# Designing an antibody Fv against an MGMT family protein

The target is an MGMT family protein from Bacteria candidate phyla.

Target sequence: MQNEPSALKKFAPDVFEYLTTIPKGKVTTYGQIARDLFLSTPRLVGKILHQNPDSSQFPCHRVVFSDGRLAPGYAFGGAKVQEQKLRAEGVIFKKNKVDLSKCLF

Starting Fv, numbered sequentially along each chain: VH: QVELVQSGAEVKKPGESLKISCKGSGYSSKNSHIGWVRQAPGKGLEWMGEIDIEFGDAEYSPSFQGQVTISADKSISTAYLQWSSLKASDTAMYYCARLSIEHFGLEYWGQGTLVTVSS VL: DIALTQPASVSGSPGQSITISCTGTSSDVGEGNVVSWYQQHPGKAPKLMIYEVSKRPSGVSNRFSGSKSGNTASLTISGLQAEDEADYYCSSYLISDNYDVFGGGTKLTVL

Co-folded model of the target and the binder:
């Protein structure tokens, strides 16, 4: 008998596969993933990304908020580590936010 | 167009059970993620938890885990908040709200259900 | 218990600007947690005014703006009007924990 959330189990593979399509130097948003995958809320995307088993295979660091802010709950070291990863990939920042006009996938 | 209609006010005694409802319309049940918010008289808002109507997945804030049951009936696009044994401290206004499909905010709110628990 | 701290009340005159603060810790506001602001008139349900720190939903006046610095989020209302008199609540959605934390609320009086 399954005792896991049904929505999370159903959609996690789709979200992780989606992440693999985001190239280095680009980002997307929680809302865009939810729209593209027809999910009920970007909160579900956040829950799924937090359970990422392998950040090298599934680049969840490339997901930001709709205004370019980084994820405070980034599972592999918080927003500071997420920023370091994005900058190393060539993502352009405006102050403390990703410049979505240049880097949105 | 999106509308959340909650069940009517309740007056109960301590120890009684209660189930209140939040019925949604103007959107697909597959896009129906409902949160519950408590507001005690003269007090602020408190997040209680949420449910995915389609899948029946309920989640609770730490303060309300084990204190209430959140459930749904997807065939009628309805979420429920339930107590097995009411306390006087459960006296409050209870709101349901639909989580946005686009962002993290609570975009649409029901009118509220006033629950009064007194002897 | 960690709650978001708001002033109990603020006041302003018509036409002025006012700012309501919402202060938390690095784990609820400071690390870029998702901050929203809600307006609640007496006897009414809350209405979302600001989401994701600074974004306005469709239909919300551009007189309402939001910002965040460190552990403090702020709601600024410019061109204050009588109908702005209400209670205002900040909230922070904690993505890693998947729940919201609300501030204690601020009563805005328009004099």
């Amino acid at each position: 008998m399954q005792n896991e959330p049904s929505a999370l189990k159903k959609f996690a593979p789709d979200v992780f596969e989606y992440l693999t399509t985001i190239p280095k130097g680009k980002v997307t948003t929680y809302g865009q993933i939810a729209r593209d995958l027809f999910l009920s809320t970007p909160r579900l995307v956040g829950k799924i990304l937090h359970q990422n088993p392998d950040s090298s295979q599934f680049p969840c660091h490339r997901v930001v908020f709709s205004d370019g802010r980084l994820a405070p709950g980034y599972a592999f070291g918080g927003a500071k580590v997420q920023e370091q990863k994005l900058r190393a990939e060539g993502v352009i920042f405006k102050k403390n936010k990703v410049d979505l006009s240049k880097c949105l996938f | 167009q999106v509308e959340l209609v909650q069940s009517g006010a309740e007056v109960k005694k301590p120890g009684e059970s209660l189930k209140i409802s939040c019925k949604g319309s103007g959107y697909s049940s597959k896009n129906s993620h409902i949160g519950w918010v408590r507001q005690a008289p003269g007090k602020g808002l408190e997040w209680m938890g949420e449910i995915d109507i389609e899948f029946g997945d309920a989640e609770y804030s730490p303060s309300f885990q084990g204190q209430v049951t959140i459930s749904a009936d997807k065939s009628i696009s309805t979420a429920y908040l339930q107590w097995s044994s009411l306390k006087a401290s459960d006296t409050a206004m209870y709101y349901c709200a639909r989580l946005s499909i686009e962002h993290f905010g609570l975009e649409y709110w029901g009118q509220g259900t006033l629950v009064t628990v007194s002897s | 218990d960690i709650a978001l701290t708001q002033p109990a009340s603020v006041s302003g005159s018509p036409g002025q600007s006012i700012t309501i603060s919402c202060t938390g810790t690095s784990s609820d506001v400071g690390e870029g947690n998702v901050v929203s602001w809600y307006q609640q008139h007496p006897g009414k349900a809350p209405k979302l005014m600001i989401y994701e720190v600074s974004k306005r939903p469709s239909g919300v006046s551009n007189r309402f703006s939001g910002s965040k610095s460190g552990n403090t989020a702020s709601l600024t209302i410019s061109g204050l009007q009588a109908e702005d008199e209400a209670d205002y609540y900040c909230s922070s959605y904690l993505i890693s924990d998947n729940y919201d934390v609300f501030g204690g609320g601020t009563k805005l009086t328009v004099l």

All structures and binding effects described here are predicted by computation, and none has been measured.

## 1. Light E52S

Light Glu52, in CDR-L2, hydrogen-bonds to the side chain and backbone of target Ser66 and, through its own backbone, to target Arg69. It also lies near the like charge of target Asp67.

For E52S, the predicted verdict is strongly unfavorable, and the starting Fv remains the parent, the best design so far. The variant cannot be placed reliably on the target. Serine is probably too short to reach target Ser66, a loss that would outweigh any relief of charge repulsion.

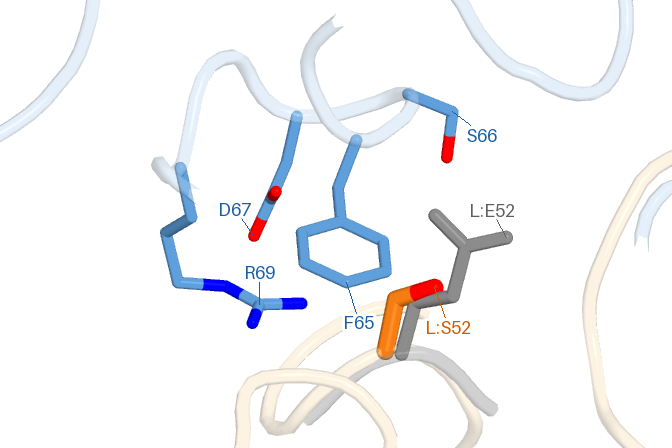
Light E52S, with the old side chain gray, the new one orange, and target Phe65, Ser66, Asp67 and Arg69 blue. Here and below, any dashes link polar atoms that lie close in one sampled model; the text counts only contacts that most of the models share.

## 2. Heavy N31L, L99E and E102T; light V34Y

Heavy Asn31 grazes target Leu39 and Ser40. In CDR-H3, Leu99 rests against target Arg43 and Glu102 forms a salt bridge with target Arg35. Light Val34 meets target Phe65.

Predicted affinity turns out far lower, and the parent stays. No dependable binding geometry emerges. Removing the salt bridge or crowding target Phe65 could be responsible, but the effects cannot be separated.

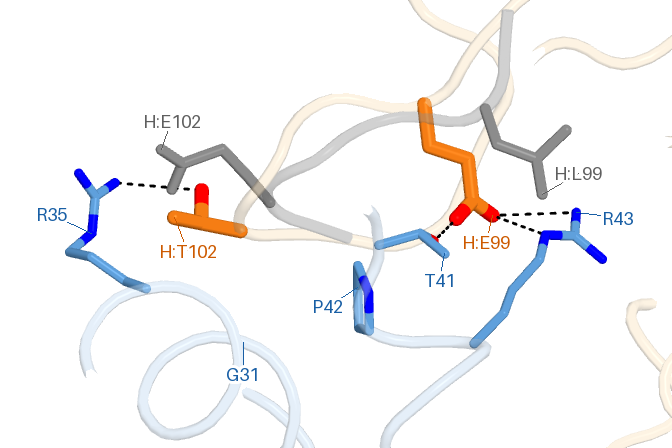
Heavy L99E and E102T near target Arg35, Thr41 and Arg43.

## 3. Heavy S100H

Heavy Ser100, in CDR-H3, hydrogen-bonds through its backbone to target Thr41.

Upon S100H, the complex is predicted to form about as readily, so the mutation is not kept. Histidine only skims target Ser40 to Pro42, while heavy Glu50 gains a salt bridge with target Arg43. That gain may offset the lost hydrogen bond.

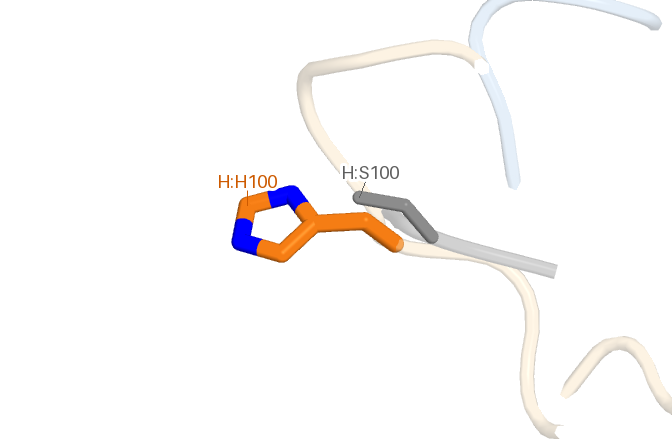
Heavy S100H, with no target residue near enough to be shown.

## 4. Heavy I101R; light I95L

Heavy Ile101 lies loosely beside target Ala34 and Ser40 to Pro42. Light Ile95, in CDR-L3, sits against target Gly46 and Phe65.

This variant is expected to bind more tightly and becomes the parent. Heavy Arg101 brushes a wider stretch of the target, whereas light Leu95 sits more loosely than isoleucine. Heavy Glu50 gains a salt bridge with target Arg43 and heavy Glu59 settles against target Lys47, although heavy Ser100 loses its backbone bond. The benefit may be indirect, and neither mutation can be credited alone.

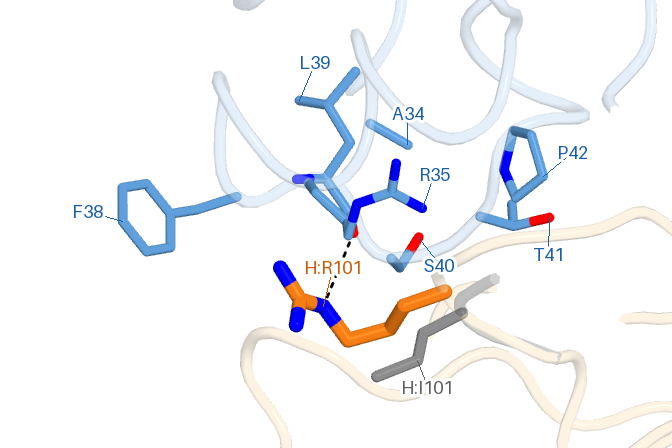
Heavy I101R beside target Ala34, Arg35 and Phe38 to Pro42.

## 5. Light V34W

Light Val34, in CDR-L1, presents a small hydrophobic side chain to target Phe65.

The prediction for V34W is a large impairment, and valine stays. Tryptophan reaches both Tyr30 and Phe65 of the target, but heavy Phe104 loses its own contact with that phenylalanine. The bulky indole probably competes for space that CDR-H3 already uses.

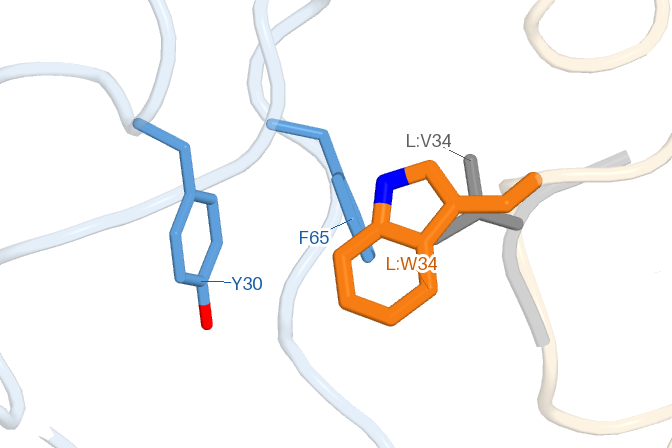
Light V34W with target Tyr30 and Phe65.

## 6. Light S96G

Light Ser96, in CDR-L3, has only glancing contact with target His50 and Gly73.

For S96G, the computed verdict is neutral, and the parent is unchanged. Glycine remains at the edge of target His50, suggesting that the hydroxyl contributes little in this parent.

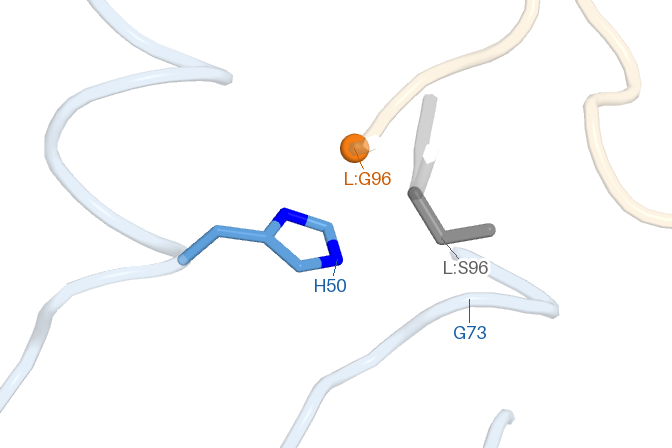
Light S96G with target His50 and Gly73.

## 7. Heavy H103N; light V34W

Heavy His103, in CDR-H3, skims target Thr41 and Pro42, while light Val34 rests against target Phe65.

Modelled affinity comes out lower, and neither mutation is kept. Heavy Asn103 makes the same faint contacts, and light Trp34 again spans target Tyr30 and Phe65. Given its effect alone, tryptophan is the likelier cause, although the contacts do not establish why the penalty is milder here.

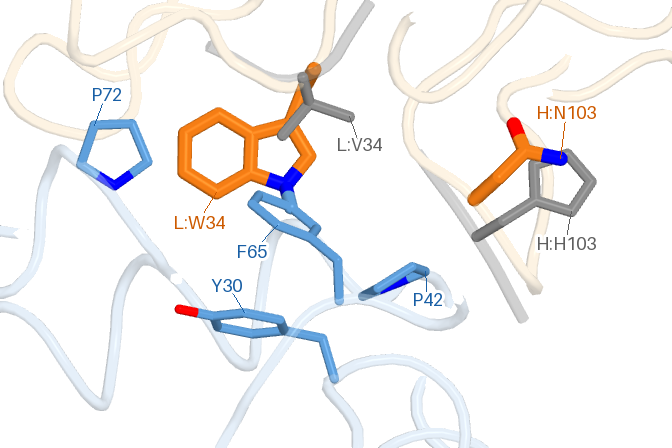
Light V34W and heavy H103N with target Tyr30, Pro42, Phe65 and Pro72.

## 8. Heavy F55Y; light L95N

Heavy Phe55, in CDR-H2, covers Ser6, Ala7, Lys10 and Phe11 at the target's N-terminal helix. Light Leu95 loosely borders target Tyr30, Gly46, Phe65 and Ala71.

With these mutations, the complex is expected to form less readily, and the parent stands. Heavy Tyr55 no longer covers target Ser6, light Asn95 only brushes target Tyr30 and His50, and heavy Glu50 loses its salt bridge with target Arg43. Both mutations add polar groups without gaining hydrogen bonds to the target, so either may carry a desolvation cost.

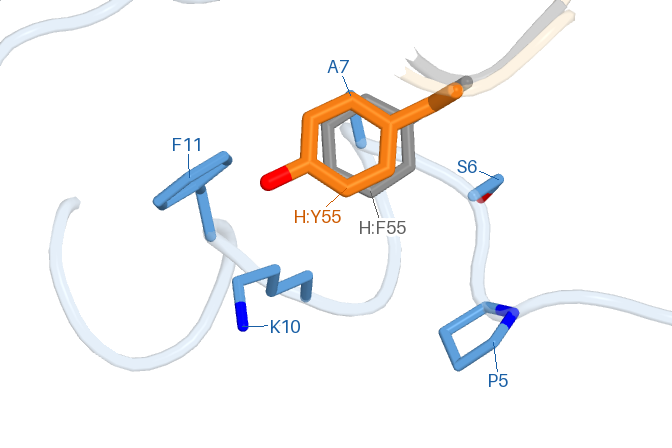
Heavy F55Y with target Ser6, Ala7, Lys10 and Phe11.

## 9. Light K55H

Light Lys55, in CDR-L2, lies against target Ser66 and Asp67 and hydrogen-bonds to that serine's backbone.

Taken alone, K55H is predicted to tighten binding, and it is carried forward. Histidine keeps both neighbors but bonds to the serine's side chain. Light Asn33 gains contact with target Arg69, and light Glu52 is no longer close to target Asp67. The compact ring may fit this target loop better. Eased repulsion is unlikely to be the whole explanation, since designs 5, 6 and 8 share it.

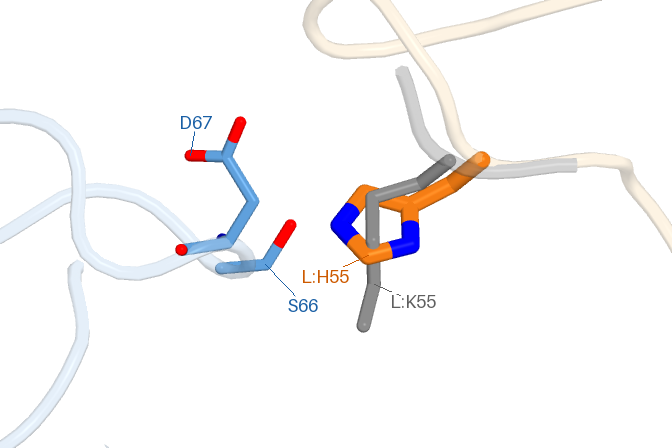
Light K55H with target Ser66 and Asp67.

## 10. Heavy H33Q, E50W and D52I; light D28I

Heavy His33 hydrogen-bonds to target Ser40 and contacts target Thr41, while heavy Glu50 pairs with target Arg43. Heavy Asp52 grazes target Ala7 and Ser40, as light Asp28 does target Pro72.

The computed effect is a severe impairment, and the set is dropped. Heavy Gln33 preserves the hydrogen bond and heavy Ile52 skims target Ala7, but heavy Trp50 and light Ile28 find no lasting partner. Removing acidic residues from a binder facing a basic surface plausibly explains the loss, particularly where a salt bridge disappears.

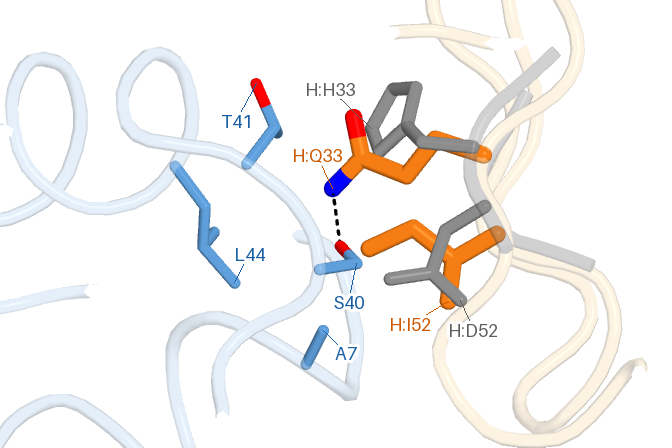
Heavy H33Q and D52I with target Ala7, Ser40, Thr41 and Leu44.

## 11. Heavy S32G; light E52R

Heavy Ser32, in CDR-H1, just reaches target Ser40. Light Glu52 bonds to both the backbone and side chain of target Ser66.

For this pair, the predicted verdict is strongly unfavorable, and the parent is retained. Heavy Gly32 has no stable contact. Light Arg52 bonds to the side chain of target Ser66 but not its backbone. Together with E52S, this suggests that glutamate's reach and ability to accept hydrogen bonds both matter, although S32G may contribute.

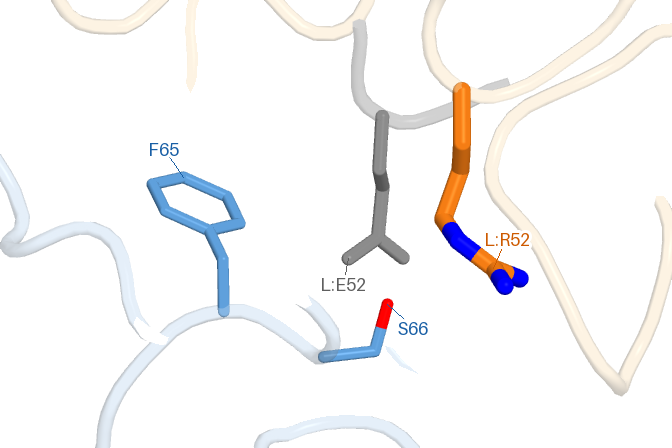
Light E52R with target Phe65 and Ser66.

## 12. Heavy R101W; light G30L, G32F and N33W

In this parent, heavy Arg101 bonds to the backbone of target Leu39 and leans on target Ser40. In CDR-L1, Gly30 skims target Pro72 and Gly32 has no regular partner. Light Asn33 contacts target Phe65, Arg69 and Pro72 and bonds to the backbone of target Leu70.

Predicted affinity turns out much lower, and none of the mutations is kept. Both tryptophans retain the packing but lose the hydrogen bonds. Light Leu30 meets target Pro72, while light Phe32 stays unengaged. Added hydrophobic bulk seems a poor substitute for bonds to the target's backbone.

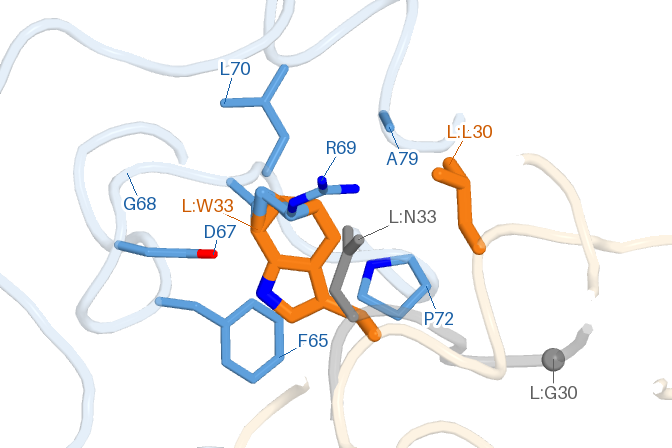
Light N33W and G30L with target Phe65, Arg69, Leu70 and Pro72.

## 13. Heavy L106V; light Y93G

Both positions face target Arg43, which heavy Leu106 touches lightly and light Tyr93 flanks closely.

Upon these mutations, the modelled complex forms less readily, and the parent stays. Heavy Val106 keeps its faint contact, but light Gly93 has none that persists. Losing the aromatic wall beside the arginine is the likely cost, although Y93G is not tested alone.

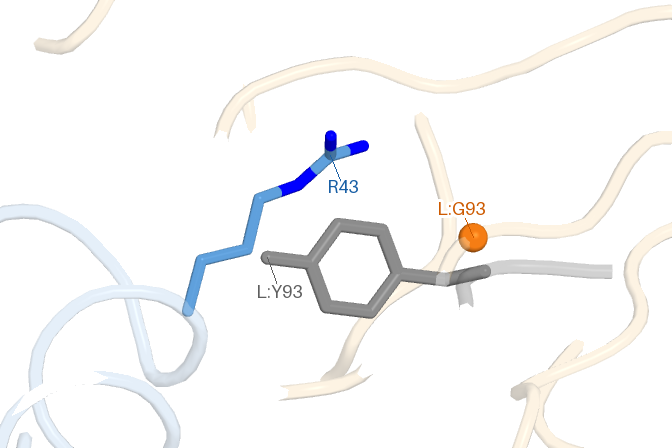
Light Y93G with target Arg43.

## 14. Heavy F104I

Heavy Phe104, in CDR-H3, nestles among target Tyr30, Pro42, Arg43 and Phe65, and its backbone hydrogen-bonds to that arginine.

On its own, F104I is expected to weaken binding greatly, and it is discarded. Isoleucine still meets target Arg43 and Phe65 but loses target Tyr30, Pro42 and the backbone bond. A shorter, β-branched side chain probably cannot span this pocket and may distort the loop.

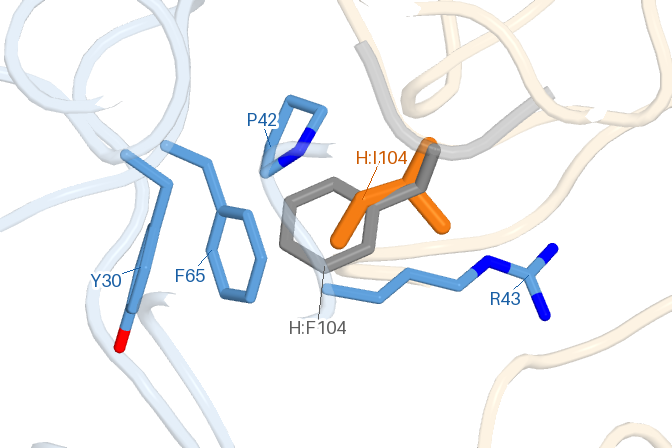
Heavy F104I with target Tyr30, Pro42, Arg43 and Phe65.

## 15. Heavy H33T, E54G and F104M; light G30D

Heavy His33 engages target Ser40 and Thr41, heavy Glu54 has no consistent contact, and heavy Phe104 fills the pocket beside target Arg43. Light Gly30 grazes target Pro72.

Taken together, these mutations are predicted to tighten binding, and the variant becomes the parent. Heavy Thr33 preserves histidine's interactions. Heavy Met104 gives up target Phe65 but keeps target Tyr30, Pro42, Arg43 and the backbone bond, probably because its unbranched chain reaches where isoleucine cannot. Heavy Gly54 and light Asp30 remain peripheral, and light Leu95 settles against target His50. The contacts do not reveal which mutation supplies the gain.

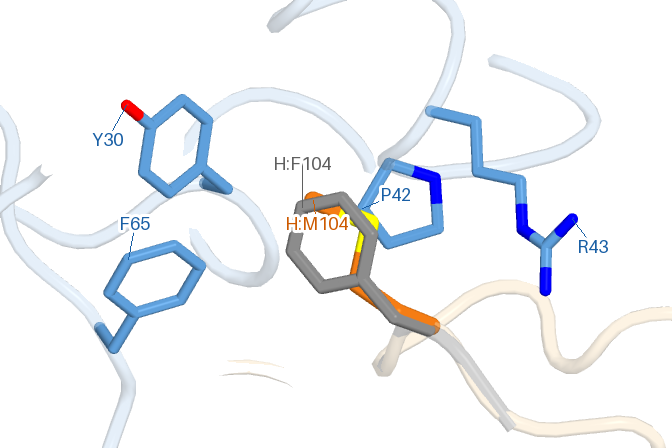
Heavy F104M with target Tyr30, Pro42, Arg43 and Phe65.

## 16. Heavy T33H and M104F; light H55K and L95I

Each mutation restores a starting residue. Heavy Thr33 engages target Ser40 and Thr41, and heavy Met104 target Tyr30, Pro42 and Arg43. Light His55 lies against target Ser66 and Asp67, and light Leu95 against target His50.

For these reversions, the computed verdict is unfavorable, and the parent holds. Heavy His33 keeps the same partners, and heavy Phe104 and light Ile95 regain target Phe65. However, light Lys55 loses target Ser66, CDR-L3 loses its packing against target His50, and heavy Glu50 loses a salt bridge with target Lys47. This supports the parent's residues as a group.

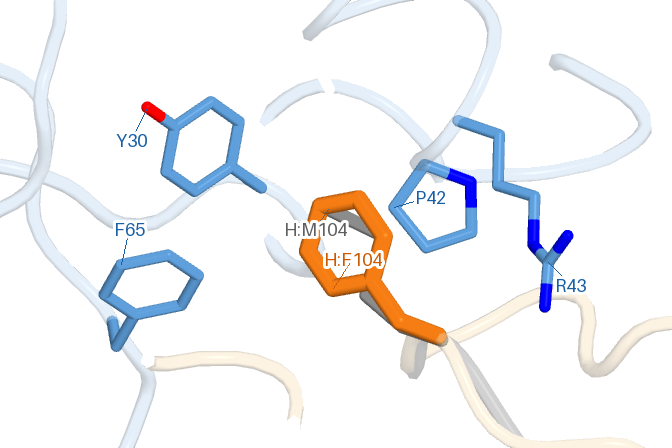
Heavy M104F with target Tyr30, Pro42, Arg43 and Phe65.

## 17. Heavy S100T and E102N; light S96D and D100R

Heavy Ser100 skims target Ser40 to Pro42, and light Ser96 now rests against target His50. Heavy Glu102 and light Asp100 form salt bridges with target Arg35 and Arg43, respectively.

Computed affinity is far lower, and the parent is kept. The model yields no trustworthy arrangement of the complex. Both acidic partners are removed and an arginine is placed where it would face target Arg43, making electrostatic mismatch a likely cause.

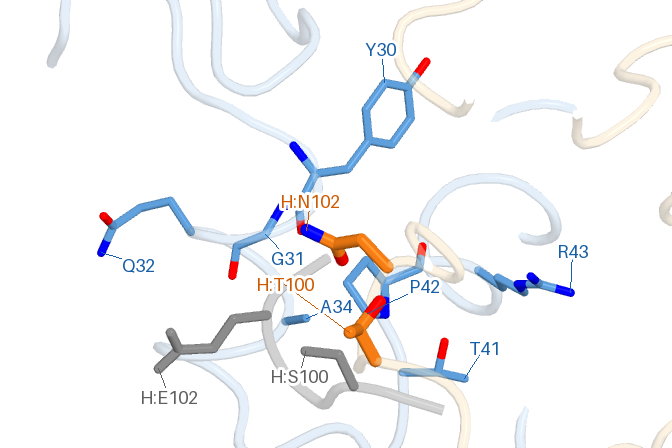
Heavy E102N and S100T, overlaid on the parent's pose, with target Tyr30, Ala34 and Thr41 to Arg43.

## 18. Heavy G54Y and R101H; light L95Y and D100S

Heavy Gly54 has no lasting contact, and heavy Arg101 brushes target Ala34 and Leu39 to Pro42. Light Leu95 meets target His50, while light Asp100 pairs with target Arg43.

With these mutations, the complex is predicted to form much less readily, and they are not adopted. Heavy Tyr54 stays unengaged, heavy His101 meets target Ser40, and light Tyr95 hydrogen-bonds to target Tyr30 and the backbone of target Gly46. Light Ser100 replaces the salt bridge with a hydrogen bond. The lost charge pairing may outweigh the new contacts, although no mutation is isolated.

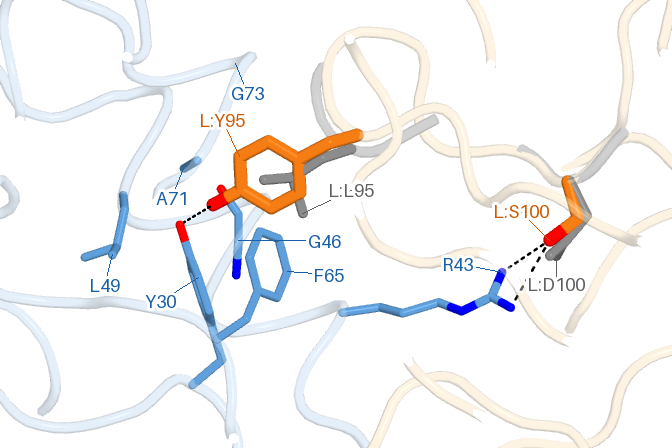
Light L95Y and D100S with target Tyr30, Arg43, Gly46 and Gly73.

## The resulting design and the target's preferences

Design 15 is the best overall and is predicted to bind far better than the starting Fv. It carries heavy H33T, E54G, I101R and F104M with light G30D, K55H and I95L.

Final sequence: VH: QVELVQSGAEVKKPGESLKISCKGSGYSSKNSTIGWVRQAPGKGLEWMGEIDIGFGDAEYSPSFQGQVTISADKSISTAYLQWSSLKASDTAMYYCARLSREHMGLEYWGQGTLVTVSS VL: DIALTQPASVSGSPGQSITISCTGTSSDVDEGNVVSWYQQHPGKAPKLMIYEVSHRPSGVSNRFSGSKSGNTASLTISGLQAEDEADYYCSSYLLSDNYDVFGGGTKLTVL

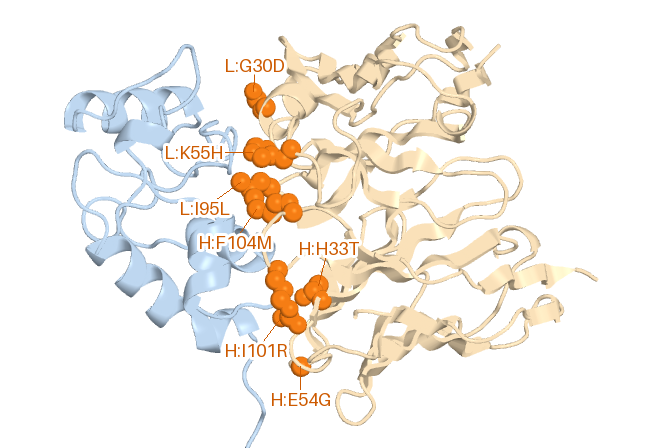
The final complex, with the target pale blue, the binder pale orange and side chains that differ from the start as orange spheres.

The predictions favor acidic side chains opposite the target's basic helical residues: heavy Glu50 and light Asp100 at target Arg43, heavy Glu50 and Glu59 at target Lys47, and heavy Glu102 at target Arg35. Heavy Leu99 and light Tyr93 flank target Arg43. Support for these positions comes from modelled contacts and combined mutations. Heavy position 104 suits a hydrophobic residue that reaches target Tyr30 and Pro42 while preserving its backbone bond, as methionine and phenylalanine do.

At the target's Phe65 to Asp67 loop, single mutations favor a small valine at light 34, glutamate at light 52 and histidine at light 55. Elsewhere, the preferred model keeps heavy Phe55 against the target's N-terminal helix and a hydrogen-bonding residue at heavy 33 beside target Ser40.

The predictions disfavor large aromatics at light 34, isoleucine at heavy 104, removal or reversal of the paired acidic charges, and hydrophobic bulk that displaces hydrogen bonds. Even a side chain that touches more of the target can lower predicted affinity when established interactions are lost around it.